# Designing a minibinder for a Hymenobacter TonB family protein

The target is a TonB family protein from Hymenobacter.

Target sequence: MQQDSMRAALFWSKTPLLKRGIGQRFERKQLIPEDNTYFSYIARMISFPVEAMRAMTEGTVTMRLTIDAAGRVVDSKLVESTIPTGAAGEASMVQQAQCVLRQVRFEPSTGGSEEVLRVSYAVN

Starting binder: MEEIKFSKVPKGKDYWYYAIDPKKLDIRLIPVSREKAEELLEEGYEVYVIDKKGRVRKVLPDNAQ

Modelled complex:
């Protein structure tokens, strides 16, 4: 079980909460300026696994997050992966994305919601 | 996270680099060669280096304070 890292703890204490709908805005190319700021923060918390780097494993991981009314991520599910099945580092790449995305916080709302987010380990 | 100036990273095949796009249009970690990493640092990208034990350090331009 992965524990909260010092980086994750510092991130939560100093970073504004994400606005809901960011995944849909990304897909529709309708990002707002605040969304752009959050993408680099999330990417900084992810570590490219060394076994994947050595093997030149690349791909995109798509996660569906379930978010409660308070803005906490209470579930995450892998929806799609383009990482070659069985490639070196595949499991670590998925786990890194999932672990980091479970630590993201959203603004409180009147109810729960879902977000679909992608993490790319790739040139393009 | 530890930091290291670019020239202090040993040359050789036991070090790997990735960059984060300053445009912030997606969540993307970009694997790059050492030579490309140097170019991207000069262009304002954030660059990271990984050693064979998996330790990750942020790479700084040599003129960073």
């Amino acid at each position: 079980m992965q524990q909260d890292s010092m980086r994750a703890a510092l991130f939560w204490s100093k970073t504004p909460l994400l606005k809901r709908g960011i995944g849909q805005r990304f897909e529709r190319k309708q990002l707002i300026p605040e969304d752009n700021t959050y993408f680099s923060y999330i990417a900084r918390m992810i570590s490219f696994p060394v076994e994947a780097m050595r093997a030149m494993t690349e791909g995109t991981v798509t996660m569906r997050l379930t978010i409660d009314a308070a803005g906490r991520v209470v579930d995450s599910k892998l929806v799609e992966s383009t990482i070659p099945t069985g490639a070196a580092g595949e499991a670590s790449m998925v786990q890194q994305a999932q672990c980091v995305l479970r630590q993201v916080r959203f603004e409180p709302s009147t109810g729960g919601s879902e977000e679909v987010l992608r993490v790319s380990y790739a040139v393009n | 996270m530890e930091e290291i100036k670019f020239s202090k990273v040993p040359k050789g095949k036991d070090y790997w680099y990735y960059a984060i796009d300053p445009k912030k249009l997606d969540i993307r970690l970009i694997p790059v060669s050492r030579e490309k990493a140097e170019e991207l640092l000069e262009e304002g990208y954030e660059v990271y280096v990984i050693d064979k034990k998996g330790r990750v350090r942020k790479v700084l331009p040599d003129n960073a304070q």

Every structure and binding outcome here comes from computation, not experiment.

## The pairing strand and its neighbours

Step 1. Following Tyr17Pro, Arg28Glu and Ile30Gln, how does the binder compare with the starting design, our first reference?

Prediction: It binds far worse. In the reference, binder Arg28 rests against target Ser120 and hydrogen-bonds to the Ala122 backbone, Ile30 contacts target Val123, and Tyr17 grazes target Met53. The variant cannot be placed reliably. Proline may disrupt the binder's second strand, but the mutations' effects cannot be separated.

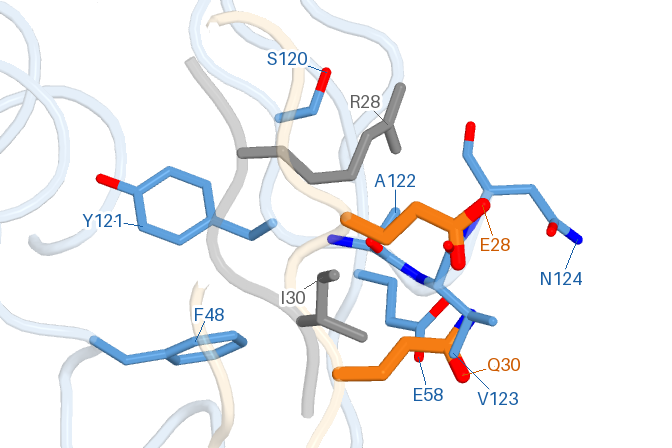
Arg28Glu and Ile30Gln on the reference pose, with old side chains gray, new ones orange, and target residues, including Ser120, Ala122 and Val123, blue. In every panel, a dashed line is a polar contact in that particular model; the text goes by what most predictions agree on, which may be fewer bonds.

Step 2. How does Gly54Leu alter the way the binder recognises the target?

Prediction: Recognition worsens sharply. Gly54, in the binder's fifth strand, only brushes target Val50, and with leucine no dependable binding mode emerges. The site may lack room, or need a backbone shape that favors glycine.

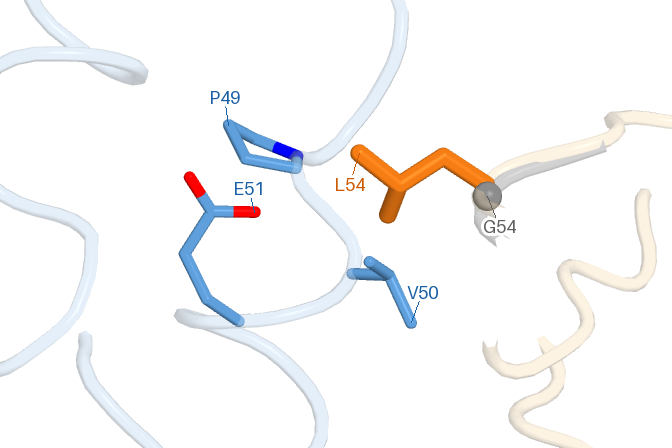
Gly54Leu on the reference pose, beside target Pro49, Val50 and Glu51.

Step 3. Does binding survive Pro31Lys intact?

Prediction: Yes, and it improves. In the binder's third strand, Lys31 keeps proline's contacts with target Phe48 and Met53, adds Val123, and forms backbone hydrogen bonds with Ala122 and Asn124. Proline has no backbone NH, so replacing it probably extends the pairing with the target's strand. This variant becomes the reference.

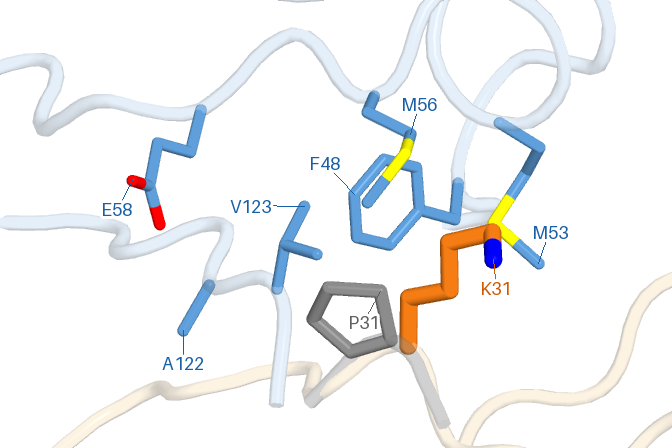
Pro31Lys among target Phe48, Met53, Ala122 and Val123.

Step 4. Following Ile27Glu, how does binding compare with the reference?

Prediction: It is far worse. Binder Ile27, on the pairing strand, nestles among target Phe39, Ile42, Ala43 and Val119, and its backbone bonds to Ser120. The variant finds no convincing placement, probably because burying a charge in this hydrophobic pocket is costly.

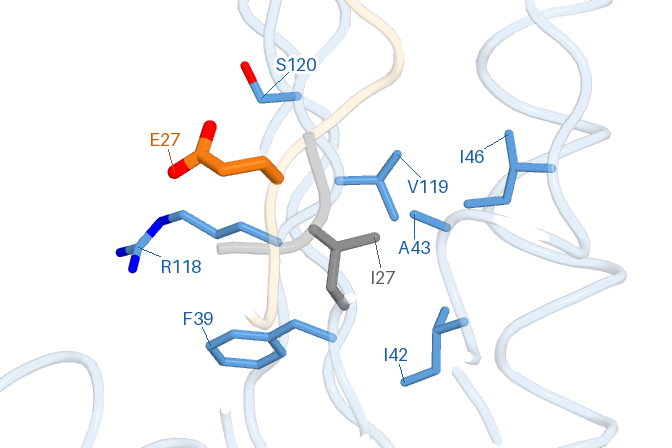
Ile27Glu on the reference pose, among target Phe39, Ile42, Ala43 and Val119.

Step 5. How do Ile27Glu, Val32Met and Lys52Met together alter recognition?

Prediction: Recognition worsens greatly, with no trustworthy complex. In the reference's loops, Val32 skims target Asn124, and Lys52 skims target Val50 and Arg54. Methionines at these marginal sites do not rescue Ile27Glu.

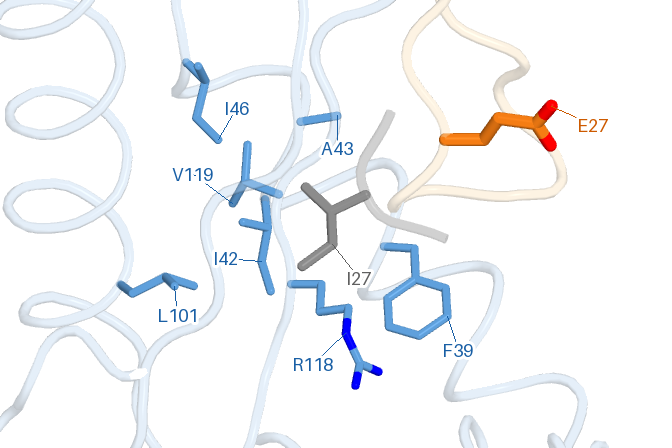
Ile27Glu on the reference pose, near target Phe39, Ile42, Ile46 and Val119.

Step 6. Does binding survive Lys31Gln intact?

Prediction: Yes, it is about the same. Binder Gln31 keeps the contacts with target Phe48, Met53 and Val123 and the backbone pairing, adding a hydrogen bond to the Met53 backbone. Lysine's charge therefore seems dispensable. The reference keeps Lys31.

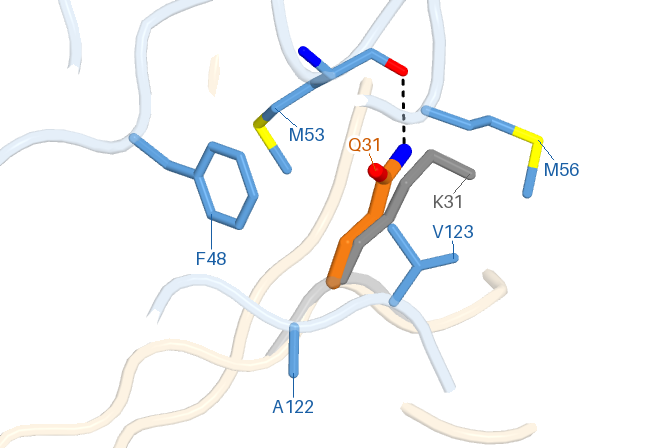
Lys31Gln beside target Phe48, Met53 and Val123.

## The sheet face, the loop and the strand edge

Step 7. Following Tyr18Phe, Val32Ile and Tyr48Val, how does the binder compare with the reference?

Prediction: It binds far worse and sits differently. Tyr18, in the binder's second strand, hydrogen-bonds to the target's Ile46 backbone and lies against Phe48 and Met53. In the variant, binder Phe18 meets target Met56, Val48 meets target Met53, and Ile32 has no lasting contact. Losing the Tyr18 hydroxyl is a plausible cause, though it is not tested alone.

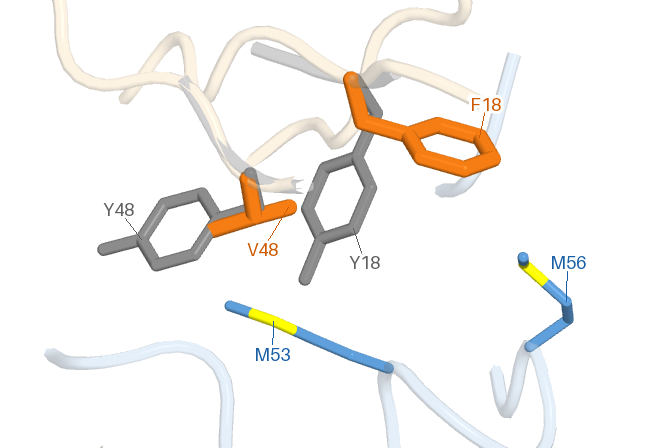
Tyr18Phe and Tyr48Val near target Met53 and Met56, with the reference overlaid on the variant's pose.

Step 8. How do Lys24Leu, Asp26Thr and Lys31Glu alter recognition?

Prediction: Recognition worsens. In the binder's loop, Leu24 loses a backbone hydrogen bond to target Asn36, while Thr26 gains a bond to the target's Arg118 backbone. Binder Glu31 preserves strand pairing but leaves target Phe48. The losses apparently outweigh the gains, although no single mutation can be blamed.

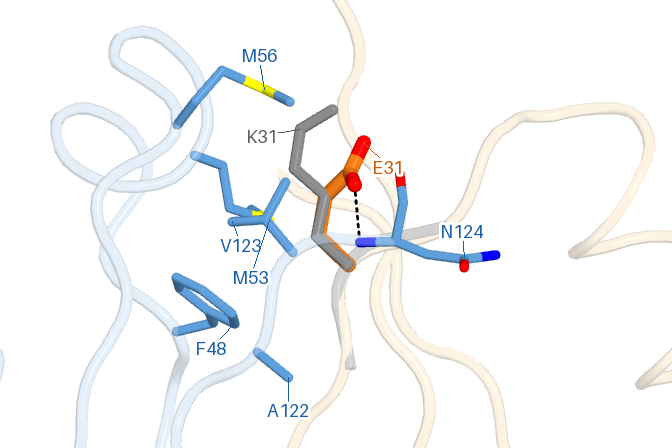
Lys31Glu with target Phe48, Met53, Val123 and Asn124.

Step 9. Does binding survive Arg28His, Leu29Met and Gly54Phe intact?

Prediction: No, it weakens. Binder His28 lacks arginine's hydrogen bond to target Ser120. Met29 keeps its backbone pairing and target Ile46, but trades target Ala43, Ser47 and Phe48 for Tyr121. Binder Phe54 leans on target Val50, and Tyr18 loses its bond to target Ile46. A poorer fit around the target's Ile46–Phe48 loop may be responsible.

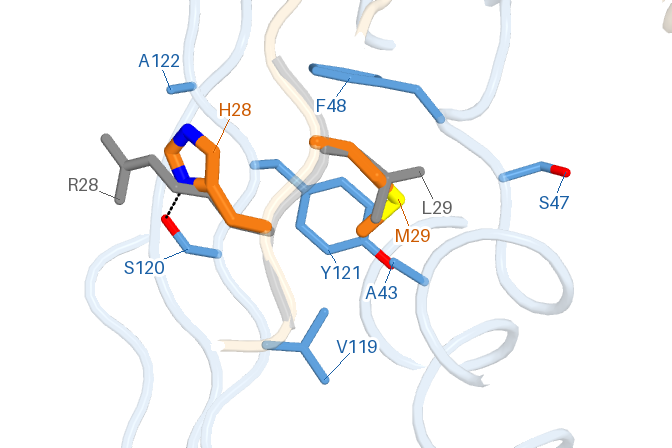
Leu29Met and Arg28His near target Phe48, Ser120 and Tyr121.

Step 10. Following Arg28Thr, Leu29Ile and Ile30Arg, how does binding compare with the reference?

Prediction: It is far worse. Binder Thr28 loses the hydrogen bond to target Ser120, Ile29 loses target Ala43 and Ser47, and Arg30 retains target Ala122 and Asn124. Binder Tyr18 again loses its hydrogen bond. Backbone pairing persists, so the contacts only partly explain so large a drop.

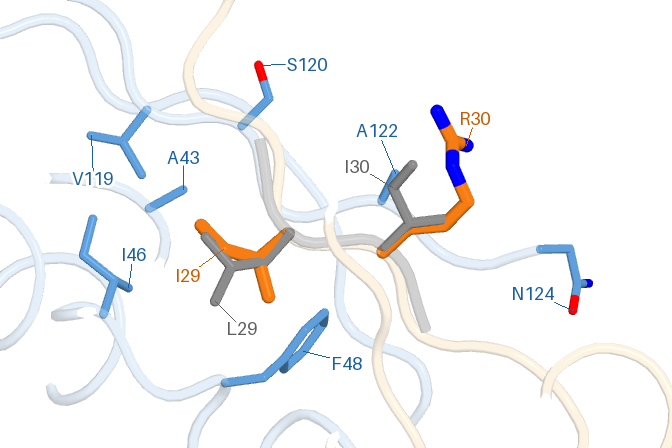
Leu29Ile and Ile30Arg near target Ile46, Phe48, Ala122 and Asn124.

Step 11. How does Tyr17Val alter recognition?

Prediction: Recognition worsens greatly, and the binder docks differently. Its Tyr17 only grazes target Met53, and Val17 makes no consistent contact. Direct contacts do not explain this result; the aromatic ring may support the binder's own fold.

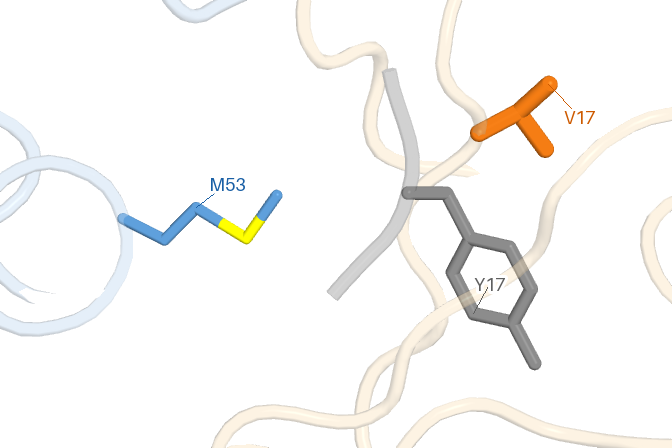
Tyr17Val with target Met53.

Step 12. Does binding survive Leu25Pro, Asp26Glu and Ile50Val intact?

Prediction: Yes, and it improves. In the binder's loop, Pro25 settles against target Leu31 and Phe39, which leucine only brushed, while Glu26 gives up target Phe26. In the fourth strand, binder Val50 keeps target Val50 and exchanges target Phe48 for Met53. Proline may stiffen the loop usefully, but the credit belongs to the set. All three mutations enter the reference.

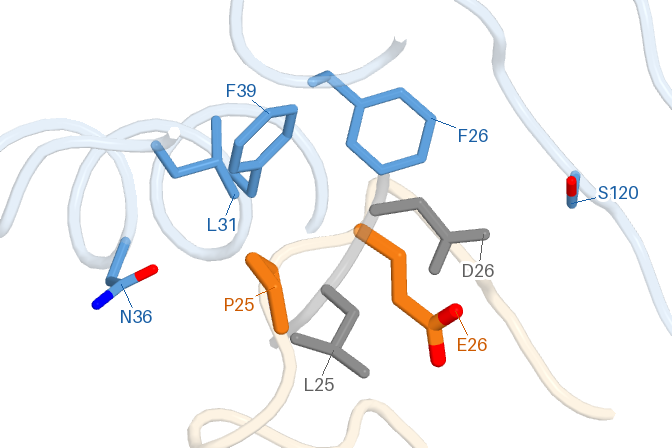
Leu25Pro and Asp26Glu beside target Phe26, Leu31, Asn36 and Phe39.

## Contacts along the target's helices and strand

Step 13. Following Ile27Tyr, Gly54Leu and Val56Thr, how does the binder compare with the reference?

Prediction: It binds far worse. Binder Tyr27 reaches target Phe39 and Ile42 but loses Ala43, Val119 and the backbone bond to Ser120. Binder Leu54 contacts target Val50, and Thr56, like valine, skims target Ser47. Tyrosine may be too bulky for the pocket, though Gly54Leu was already damaging alone.

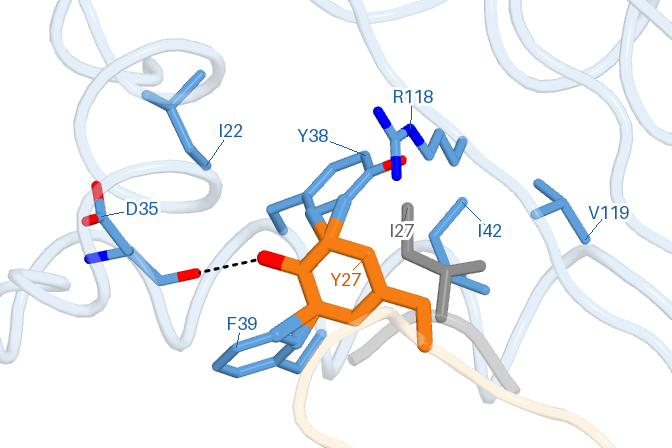
Ile27Tyr among target Tyr38, Phe39, Ile42 and Val119.

Step 14. How do Leu29Pro, Ile30Ala and Val32Phe alter recognition?

Prediction: Recognition worsens sharply. Binder Pro29 loses leucine's backbone bonds to target Ser120 and Ala122. Ala30 still meets target Ala122, while Phe32 has no stable partner. A proline in mid-strand, unable to donate a hydrogen bond, is the likely but unproven cause.

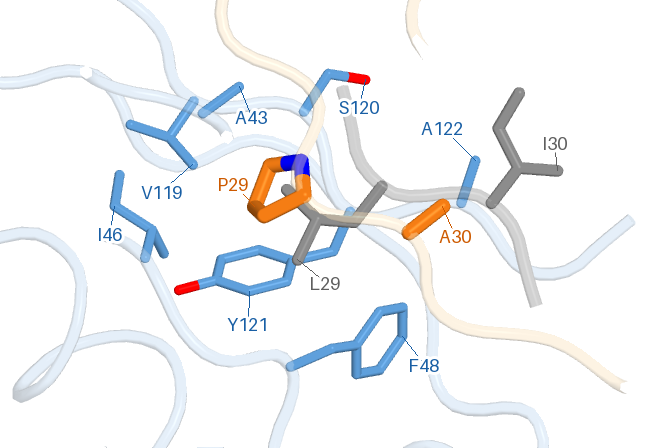
Leu29Pro and Ile30Ala beside target Ile46, Ser120, Tyr121 and Ala122.

Step 15. Does binding survive Tyr18Gly, Glu46Trp and Tyr48Trp intact?

Prediction: No, it weakens greatly. Binder Gly18 loses the hydrogen bond to target Ile46 and the contact with target Phe48. In the binder's fourth strand, Trp46 touches target Arg44 but cannot form glutamate's salt bridge, and Trp48 merely grazes target Met53. Added bulk seems a poor substitute for these specific interactions.

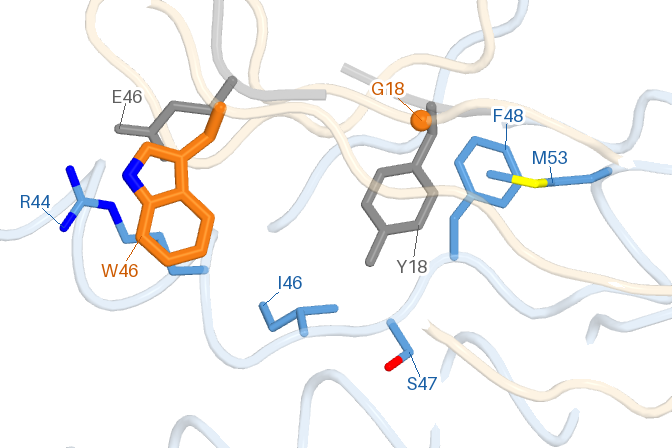
Tyr18Gly and Glu46Trp near target Arg44, Ile46, Phe48 and Met53.

Step 16. Following Glu26Gln, how does binding compare with the reference?

Prediction: It is comparable. Either residue in this binder loop only brushes target Phe39, suggesting that the charge matters little. Binder Arg28 regains its hydrogen bond to target Ser120 without clear benefit. The reference keeps Glu26.

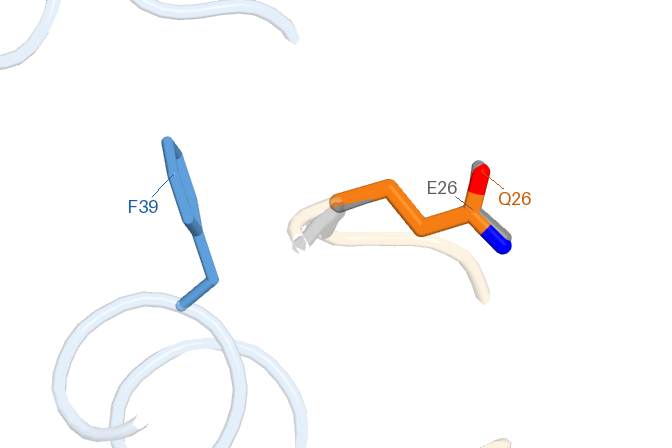
Glu26Gln beside target Phe39.

## The whole interface

The best design is that of step 12, carrying Leu25Pro, Asp26Glu, Pro31Lys and Ile50Val. It is predicted to bind far better than the start, with a confidently modelled interface.

Final binder: MEEIKFSKVPKGKDYWYYAIDPKKPEIRLIKVSREKAEELLEEGYEVYVVDKKGRVRKVLPDNAQ

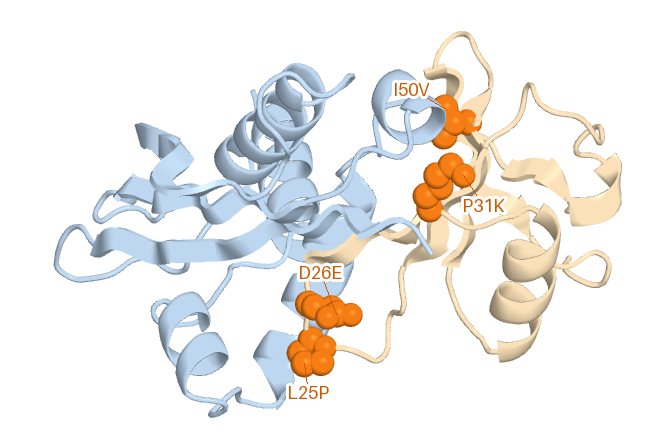
The final complex, with the target pale blue, the binder pale orange and the mutated side chains as orange spheres.

The predictions favor a binder strand that pairs with target Ser120, Ala122 and Asn124. Along it, they favor isoleucine at 27 for the pocket by target Phe39, leucine at 29 against target Ile46 and Phe48, and lysine or glutamine at 31, each offering a backbone NH and a long side chain.

Around that strand, the favored binder keeps Trp16 and Ile20 against the target's helices, Tyr18 bonded to the target's Ile46 backbone, and acidic Glu46 paired with target Arg44. Its Pro25 and Val50 supply compact hydrophobic contacts, while position 26 accepts glutamate or glutamine.

The predictions argue against a negative charge at binder position 27 and, less directly, against a large ring there, proline at 29 or removal of Tyr18. They also favor keeping binder Tyr17 and Gly54, even though both hardly touch the target.